# Side-chain swaps in an antibody Fv against a 10 kDa chaperonin

The target is a 10 kDa chaperonin from Actinomycetes. Its binding site consists mostly of loops, with some strands and a little helix, and mixes hydrophobic side chains with charged and polar groups.

Target: MARSEITAQPTSARDGLELSFESANADGNSVANTGQQVTVVRSSASSDRLVTQVTGGVVRGLALNDPDVTVPAGSTVVLGPWPTIYNQDDGTVHLDYDDETSLEVAVIEVG

Starting Fv: VH: EVQLQQSGTVLARPGASVKMSCEASGYTGKLRIIHWVKQRPGQGLEWIGAILDVLNVASYIQKFKGKAKLTAVTSTTSVYMELSSLTNEDSAVYYCTLPDHQQILQYWGQGTLVTVSA VL: EIVLTQSPVTLSVTPGDSVSLSCRASRDINFDLHWFQQTSHESPRLLIKYAFELDSGIPSRFSGSGSGTDFTLSINSVETEDFGMYFCQQFYSQPYTFGGGTKLEIK

This is the structural model for those sequences.
Amino acid sequence: MARSEITAQPTSARDGLELSFESANADGNSVANTGQQVTVVRSSASSDRLVTQVTGGVVRGLALNDPDVTVPAGSTVVLGPWPTIYNQDDGTVHLDYDDETSLEVAVIEVG
Amino acid sequence: EVQLQQSGTVLARPGASVKMSCEASGYTGKLRIIHWVKQRPGQGLEWIGAILDVLNVASYIQKFKGKAKLTAVTSTTSVYMELSSLTNEDSAVYYCTLPDHQQILQYWGQGTLVTVSA
Amino acid sequence: EIVLTQSPVTLSVTPGDSVSLSCRASRDINFDLHWFQQTSHESPRLLIKYAFELDSGIPSRFSGSGSGTDFTLSINSVETEDFGMYFCQQFYSQPYTFGGGTKLEIK
Repeated sequence: MARSEITAQPTSARDGLELSFESANADGNSVANTGQQVTVVRSSASSDRLVTQVTGGVVRGLALNDPDVTVPAGSTVVLGPWPTIYNQDDGTVHLDYDDETSLEVAVIEVG
Repeated sequence: EVQLQQSGTVLARPGASVKMSCEASGYTGKLRIIHWVKQRPGQGLEWIGAILDVLNVASYIQKFKGKAKLTAVTSTTSVYMELSSLTNEDSAVYYCTLPDHQQILQYWGQGTLVTVSA
Repeated sequence: EIVLTQSPVTLSVTPGDSVSLSCRASRDINFDLHWFQQTSHESPRLLIKYAFELDSGIPSRFSGSGSGTDFTLSINSVETEDFGMYFCQQFYSQPYTFGGGTKLEIK
């Protein structure tokens, strides 16, 4: 199975937006990142989940570690926007999950 | 040019609730993430949480779940923080802050002083 | 939760001295450490982004270094307007956290 891309939803400050969530993909997700994308992770799980940002970068000869965030049981976490220093070569941020079940993801464009 | 204007000083009794505001100006963008930070007198800064303004979606550090409630009014550039069940530990200056495009907290409000006393 | 430990808690110096302030993270945070200054009765002011990048308008006497878990803010030849509190902050992982601060005061 392949990583699934989530397309950022356009927004307007005055129009409102109903978020379209999709299920987290077992093989992870990717998000195009220009520094203006925010990812909302919503959990209906009964236990904590870990979301990892898989970096593709080397900065000044140093391979970057993959930052992670805990999504507590039944909660919502807002991720990013990320600096582009963490981008994969194709300009995306990769998201991996320790357990993708009961996670839903939505991406919106800010700014 | 971006400025964050916060509501004025609040004097409150223990057990009460307070609601403070933060309004952005000079900003022409769309969706924003507004962060809230607590600072007790003579102490450091403590991140409370953040809210996506137009979507009214917030996340909080565990310590502030149930204590703080962040809300936004989609027709304006205003966000609010309500603190409930106030105690002396809630006496502090509360800042709203807005990140730049590199996601670093560049723009800060002037702070709202909350004093809780009997 | 990532804990940022700043040292020293207080640093007393005379204008013209050079100083270094330390921030240690409880785990590797790459370069995602940022420095803020807070003088009396003011909101925090961003000084340094991503460990070493000076924010626009910040004097060149300020510099930052480090990566991973150990970070340093240096002030070469402290000026009178530099006295106040200095905080480090990580944006690597939620919840975002600040260090406890270092007070730079006149000796």

All structures and binding effects described here are computed predictions, not measurements. Binder residues are marked VH or VL, and unmarked residues belong to the target. Numbering is sequential along each chain and follows no antibody scheme. Each candidate is built on and compared with the reference, the best design so far.

1. What does VL p.Tyr92Phe do to a ring that rests against Pro67? Result: the swap is favored by the calculation and enters the reference. VL Phe92 keeps Pro67 and adds Asn65 and Asp66. Without its hydroxyl, the ring may settle more closely against this loop.

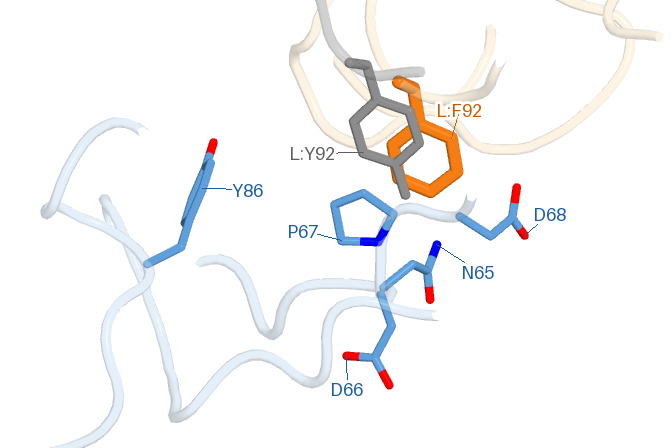
VL p.Tyr92Phe, with the old side chain gray, the new one orange, and target residues including Asn65, Asp66 and Pro67 blue. Only one of the repeated predictions is pictured each time, with dashes for its possible hydrogen bonds; the text follows the consensus of the predictions, so the two can differ.

2. Does VH p.His101Tyr matter at a CDR-H3 position with no consistent target contact? Result: predicted affinity is essentially unchanged, and the reference stays. The tyrosine finds no lasting partner either.

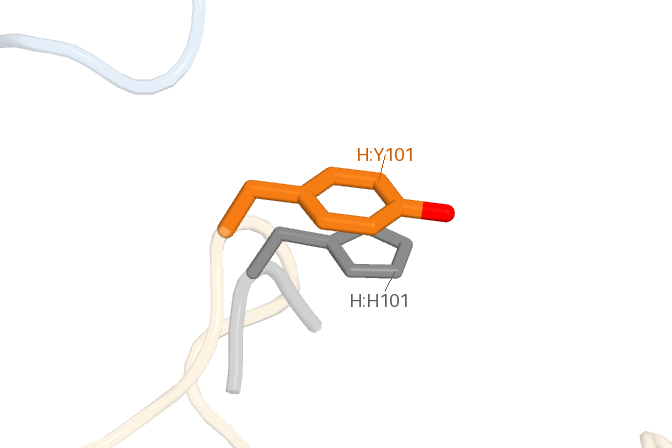
VH p.His101Tyr, with no target residue near enough to draw.

3. How does VL p.Phe92Trp fare where the phenylalanine lies along Asn65, Asp66 and Pro67? Result: it is expected to reduce affinity and is dropped. Tryptophan keeps those neighbors and adds Tyr86, while VH Lys65 loses its hydrogen bond to Ser75. The larger ring may nudge the pose, but the contacts give no clear explanation.

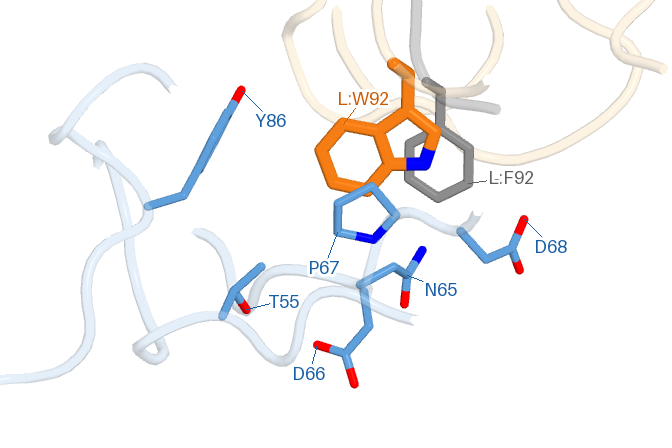
VL p.Phe92Trp beside Asn65, Asp66, Pro67 and Tyr86.

4. What follows from VH p.Leu55Thr, at a CDR-H2 leucine touching Leu17, Leu19 and Ile108? Result: this candidate is expected to enhance affinity and becomes the reference. Threonine retains only Leu19, but VH Asp53 gains a salt bridge with Arg14. A smaller side chain may let those charges meet.

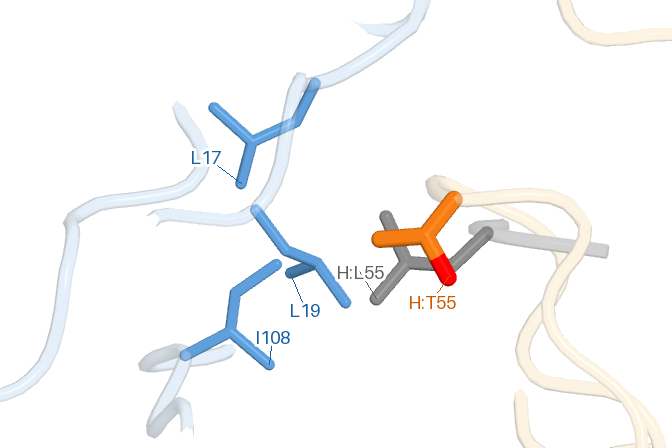
VH p.Leu55Thr among Leu17, Leu19 and Ile108.

5. In CDR-L1, VL Phe31 meets Val59, Arg60, Leu62 and Leu64. What does VL p.Phe31Tyr change? Result: the calculation has no real preference, so the reference stands. The ring gives up Leu64 but keeps the rest, which suggests the hydroxyl is merely tolerated.

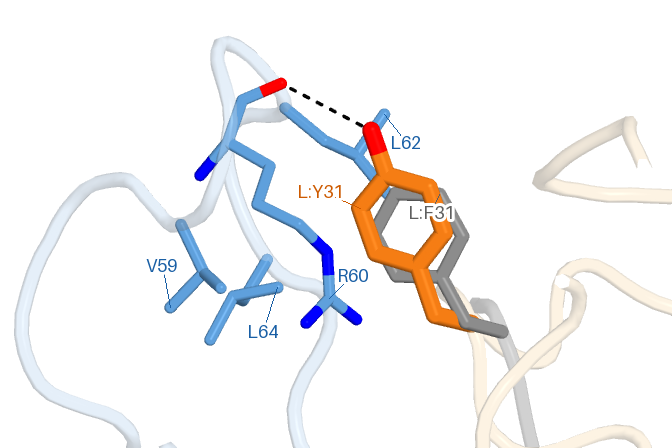
VL p.Phe31Tyr with Val59, Arg60, Leu62 and Leu64.

6. What about VH p.Leu31Phe + VL p.Asn30Phe + VL p.Phe31Tyr + VL p.Tyr50Met? In that order, the old residues touch Val110, Leu64 and Asn65, the Val59 loop, and Pro83. Result: the set is disfavored by the calculation and discarded. VH Phe31 adds Ile108, but VL Phe30 lacks the asparagine's hydrogen bond to the Asn65 backbone, VL Tyr31 keeps only Arg60 and Leu62, and VL Met50 just grazes Ile85. Any of these losses could contribute.

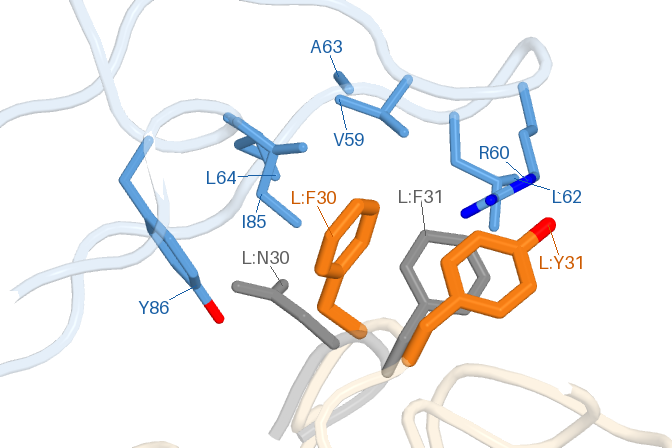
VL p.Asn30Phe + VL p.Phe31Tyr near Val59, Arg60, Leu62 and Leu64.

7. What happens with VH p.Leu52Lys, where leucine sits against Val38? Result: it is expected to reduce affinity sharply and is dropped. No reliable bound arrangement emerges, so there are no new contacts to read. Burying a charge against a hydrophobic strand is a likely cause.

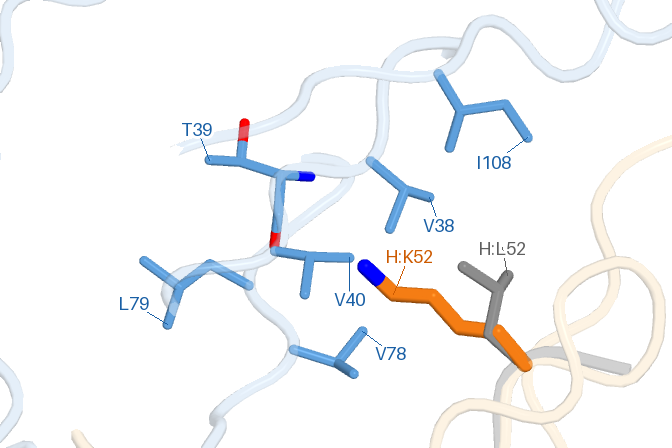
VH p.Leu52Lys laid onto the earlier design's pose, near Val38, Val40, Val78 and Ile108.

8. VL Asn30 touches Leu64 and Asn65 and hydrogen-bonds to the latter's backbone. How does VL p.Asn30Tyr compare? Result: the calculation disfavors it, and asparagine stays. Tyrosine contacts Val59 and Leu64 but loses that bond, as phenylalanine does in candidate 6. Ring packing apparently cannot replace a well-placed amide here.

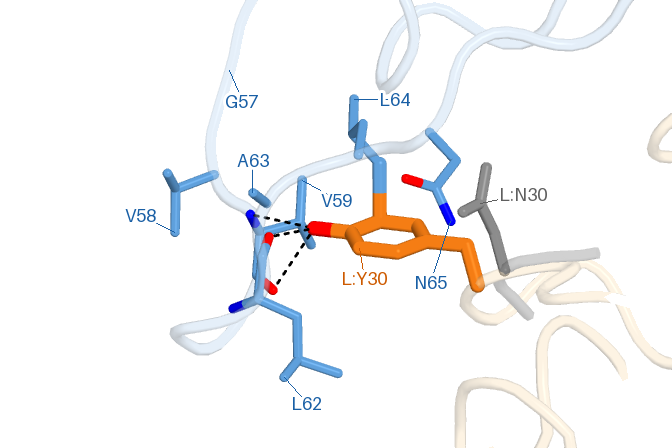
VL p.Asn30Tyr near Val59, Leu64 and Asn65.

9. What does VH p.Leu52Phe do at the contact with Val38? Result: affinity is expected to fall, so leucine remains. The ring lies against Ile108 and Val110 instead, VH Asp53 loses its salt bridge to Arg14, and VH Thr55 leaves Leu19. The extra bulk probably displaces CDR-H2.

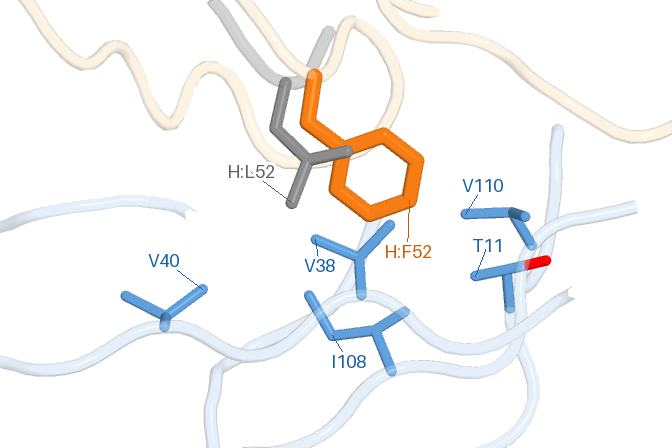
VH p.Leu52Phe with Val38, Ile108 and Val110.

10. Does VH p.Lys30Tyr make a difference where lysine only brushes Thr11, Ser12 and Arg14? Result: the prediction hardly moves, and the swap is not kept. Tyrosine rests on Ser12 and Ala13, small residues that may offer little surface to bury.

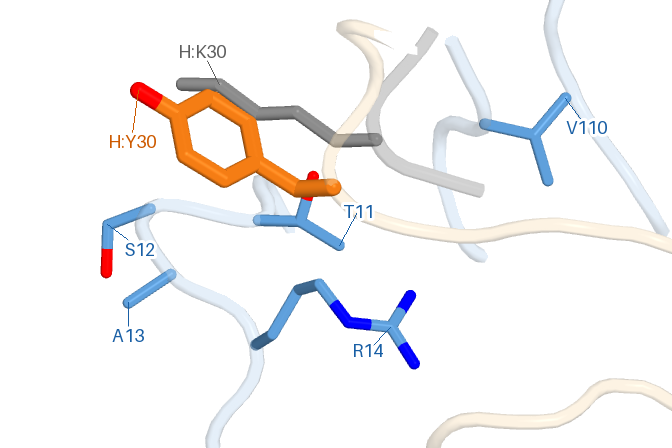
VH p.Lys30Tyr beside Thr11, Ser12, Ala13 and Arg14.

11. And VL p.Phe52Tyr, at the CDR-L2 ring lying against Arg60? Result: expected affinity is about the same, leaving the reference in place. Tyrosine also meets Arg60, so the shared ring probably supplies the contact.

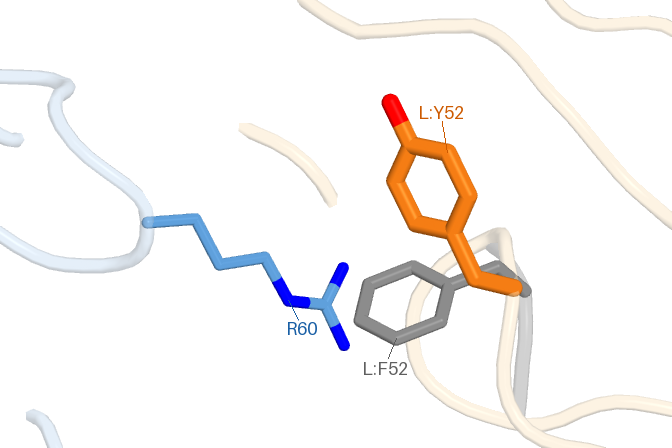
VL p.Phe52Tyr next to Arg60.

12. What comes of VH p.Val57Met + VH p.Ala58Thr + VH p.Ser59Gly + VL p.Phe92Ile? VH Val57 skims Leu19, Val40, Thr76 and Val78, VH Ala58 grazes Thr76, VH Ser59 touches Val77, and VL Phe92 covers Asp66 and Pro67. Result: strongly disfavored by the calculation, the set is abandoned. VH Met57 settles against Leu19, Val40 and Val78, but VH Thr58 and VH Gly59 hold no contact, and VL Ile92 keeps only Pro67. A more flexible VH backbone and the missing VL ring may both contribute.

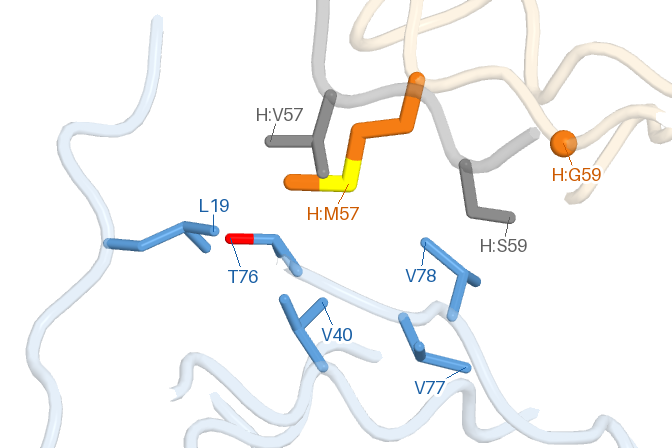
VH p.Val57Met + VH p.Ser59Gly near Leu19, Val40, Val77 and Val78.

13. How does the charge reversal VH p.Lys30Glu play out, given lysine's faint contact with Thr11, Ser12 and Arg14? Result: the calculation is indifferent, and lysine stays. Glutamate hydrogen-bonds to Arg14 through its own backbone, which may explain why its charge matters little.

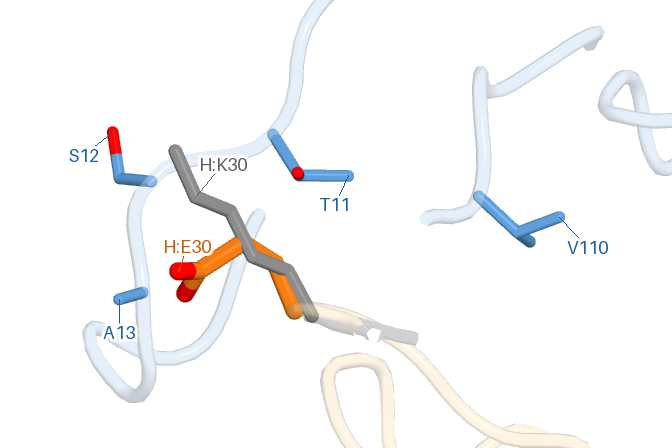
VH p.Lys30Glu near Thr11, Ser12 and Ala13.

14. Where does VH p.Leu31Phe + VL p.Arg27Tyr + VL p.Asn30Met + VL p.Phe92Tyr lead? The old residues respectively touch Val110, form a salt bridge with Asp68, bond to the Asn65 backbone, and cover Asp66 and Pro67. Result: a large reduction in affinity is expected, and the reference holds. The complex cannot be modelled reliably. Removing the VL polar anchors and reversing candidate 1 are plausible causes, though their shares are unknown.

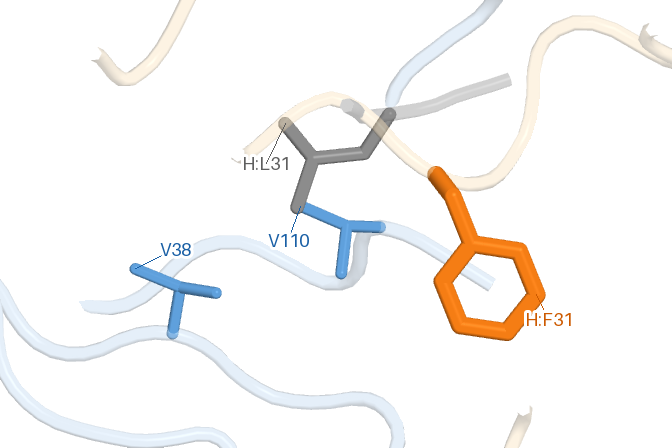
VH p.Leu31Phe with Val38 and Val110.

15. What is the effect of VH p.Gln103Phe, where glutamine leans on Pro81? Result: predicted affinity stays level, and the swap is set aside. Phenylalanine keeps Pro81 and reaches Val110. The contacts do not explain why this brings no benefit.

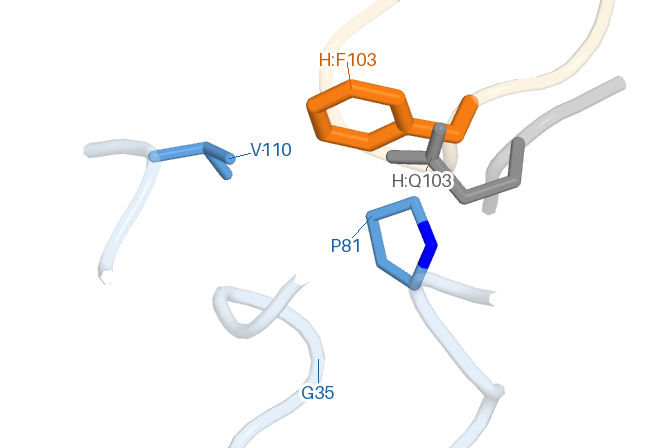
VH p.Gln103Phe with Gly35, Pro81 and Val110.

16. VL Ser93 hydrogen-bonds to the Asp68 backbone. What does VL p.Ser93Asp bring? Result: it is neither favored nor disfavored, so serine stays. Aspartate keeps the bond and presses against Pro67 and Asp68, but repulsion between the acids may cancel any gain.

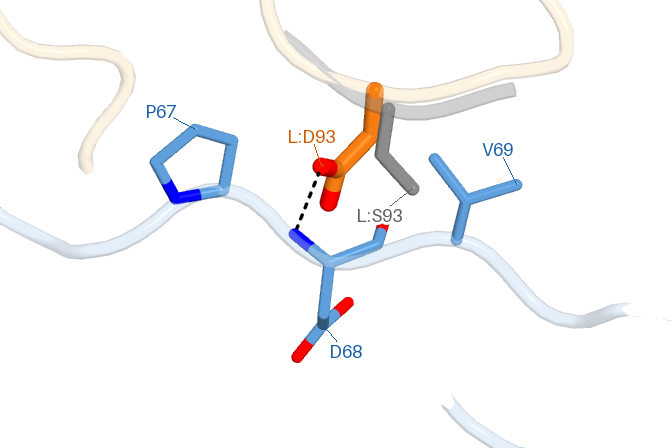
VL p.Ser93Asp beside Pro67, Asp68 and Val69.

17. How does VL p.Asp28Asn + VL p.Phe31Tyr + VL p.Asp32Met + VL p.Ser93Thr fare? VL Phe31 lies on the Val59 loop, while the others hydrogen-bond to Asn65, Tyr86 and the Asp68 backbone, respectively. Result: the calculation favors the set, which becomes the reference. VL Asn28 and VL Thr93 retain their partners, and VL Tyr31 bonds to the Val59 backbone. VL Met32 nestles against Pro83 and Tyr86, while VL Asn30 takes over hydrogen bonding to Tyr86. Replacing an acid in nonpolar surroundings may help, but no candidate isolates that swap.

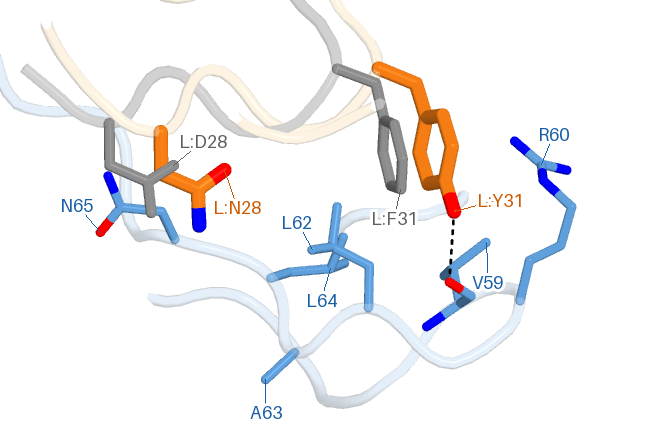
VL p.Phe31Tyr + VL p.Asp28Asn near Val59, Arg60, Leu62 and Asn65.

18. What of VH p.Val54Pro + VH p.Pro99Met + VH p.His101Tyr + VL p.Gln94Tyr? VH Val54 touches Leu17, VH Pro99 has no regular partner, VH His101 brushes Gly35 and Gln36, and VL Gln94 bonds to the Val78 backbone. Result: the set is expected to enhance affinity and is adopted. VH Pro54 meets Arg14 and Leu17, and VH Met99 reaches Pro81. VH Tyr101 covers Gln36, Val110 and Gly111 and bonds to the Val110 backbone, while VL Tyr94 covers Val78 and Leu79 and bonds to the Gly80 backbone. Broader packing probably helps. Since VH Tyr101 alone is neutral in candidate 2, its contacts may depend on other swaps.

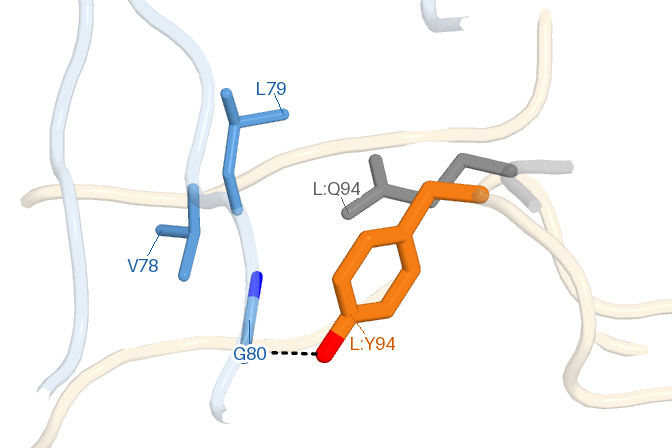
VL p.Gln94Tyr with Val78, Leu79 and Gly80.

Candidate 18 is the best design overall, and the calculation strongly favors it over the start. It also carries the swaps of candidates 1, 4 and 17, and its interface is predicted with confidence.

Final Fv: VH: EVQLQQSGTVLARPGASVKMSCEASGYTGKLRIIHWVKQRPGQGLEWIGAILDPTNVASYIQKFKGKAKLTAVTSTTSVYMELSSLTNEDSAVYYCTLMDYQQILQYWGQGTLVTVSA VL: EIVLTQSPVTLSVTPGDSVSLSCRASRNINYMLHWFQQTSHESPRLLIKYAFELDSGIPSRFSGSGSGTDFTLSINSVETEDFGMYFCQQFFTYPYTFGGGTKLEIK

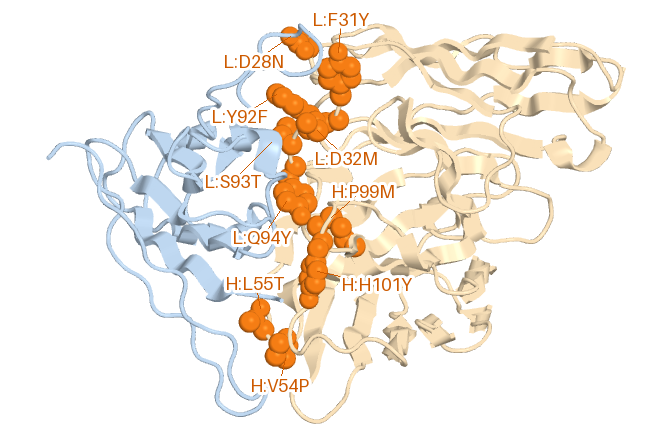
The final complex, with the target pale blue, the binder pale orange, and side chains that differ from the start as orange spheres.

What, then, does this target want? Along the stretch from Val59 to Asp68, the predictions favor a small amide at VL 30 to bond with the backbone, and phenylalanine over tyrosine or tryptophan at VL 92. Either phenylalanine or tyrosine serves at VL 31 and VL 52, and VL Arg27 pairs with Asp68. In CDR-H2, they favor leucine at VH 52 against Val38 and the smaller threonine at VH 55, with VH Asp53 reaching Arg14.

Other preferences are supported only in combination: methionines at VL 32 and VH 99 against Pro83 and Pro81, proline at VH 54, and tyrosines at VH 101 and VL 94 that both pack and bond to the target backbone. The predictions argue against a positive charge or a bulky ring at VH 52 and against an aromatic residue at VL 30. Extra contact alone, as at VH 30 or VH 103, is not expected to enhance affinity.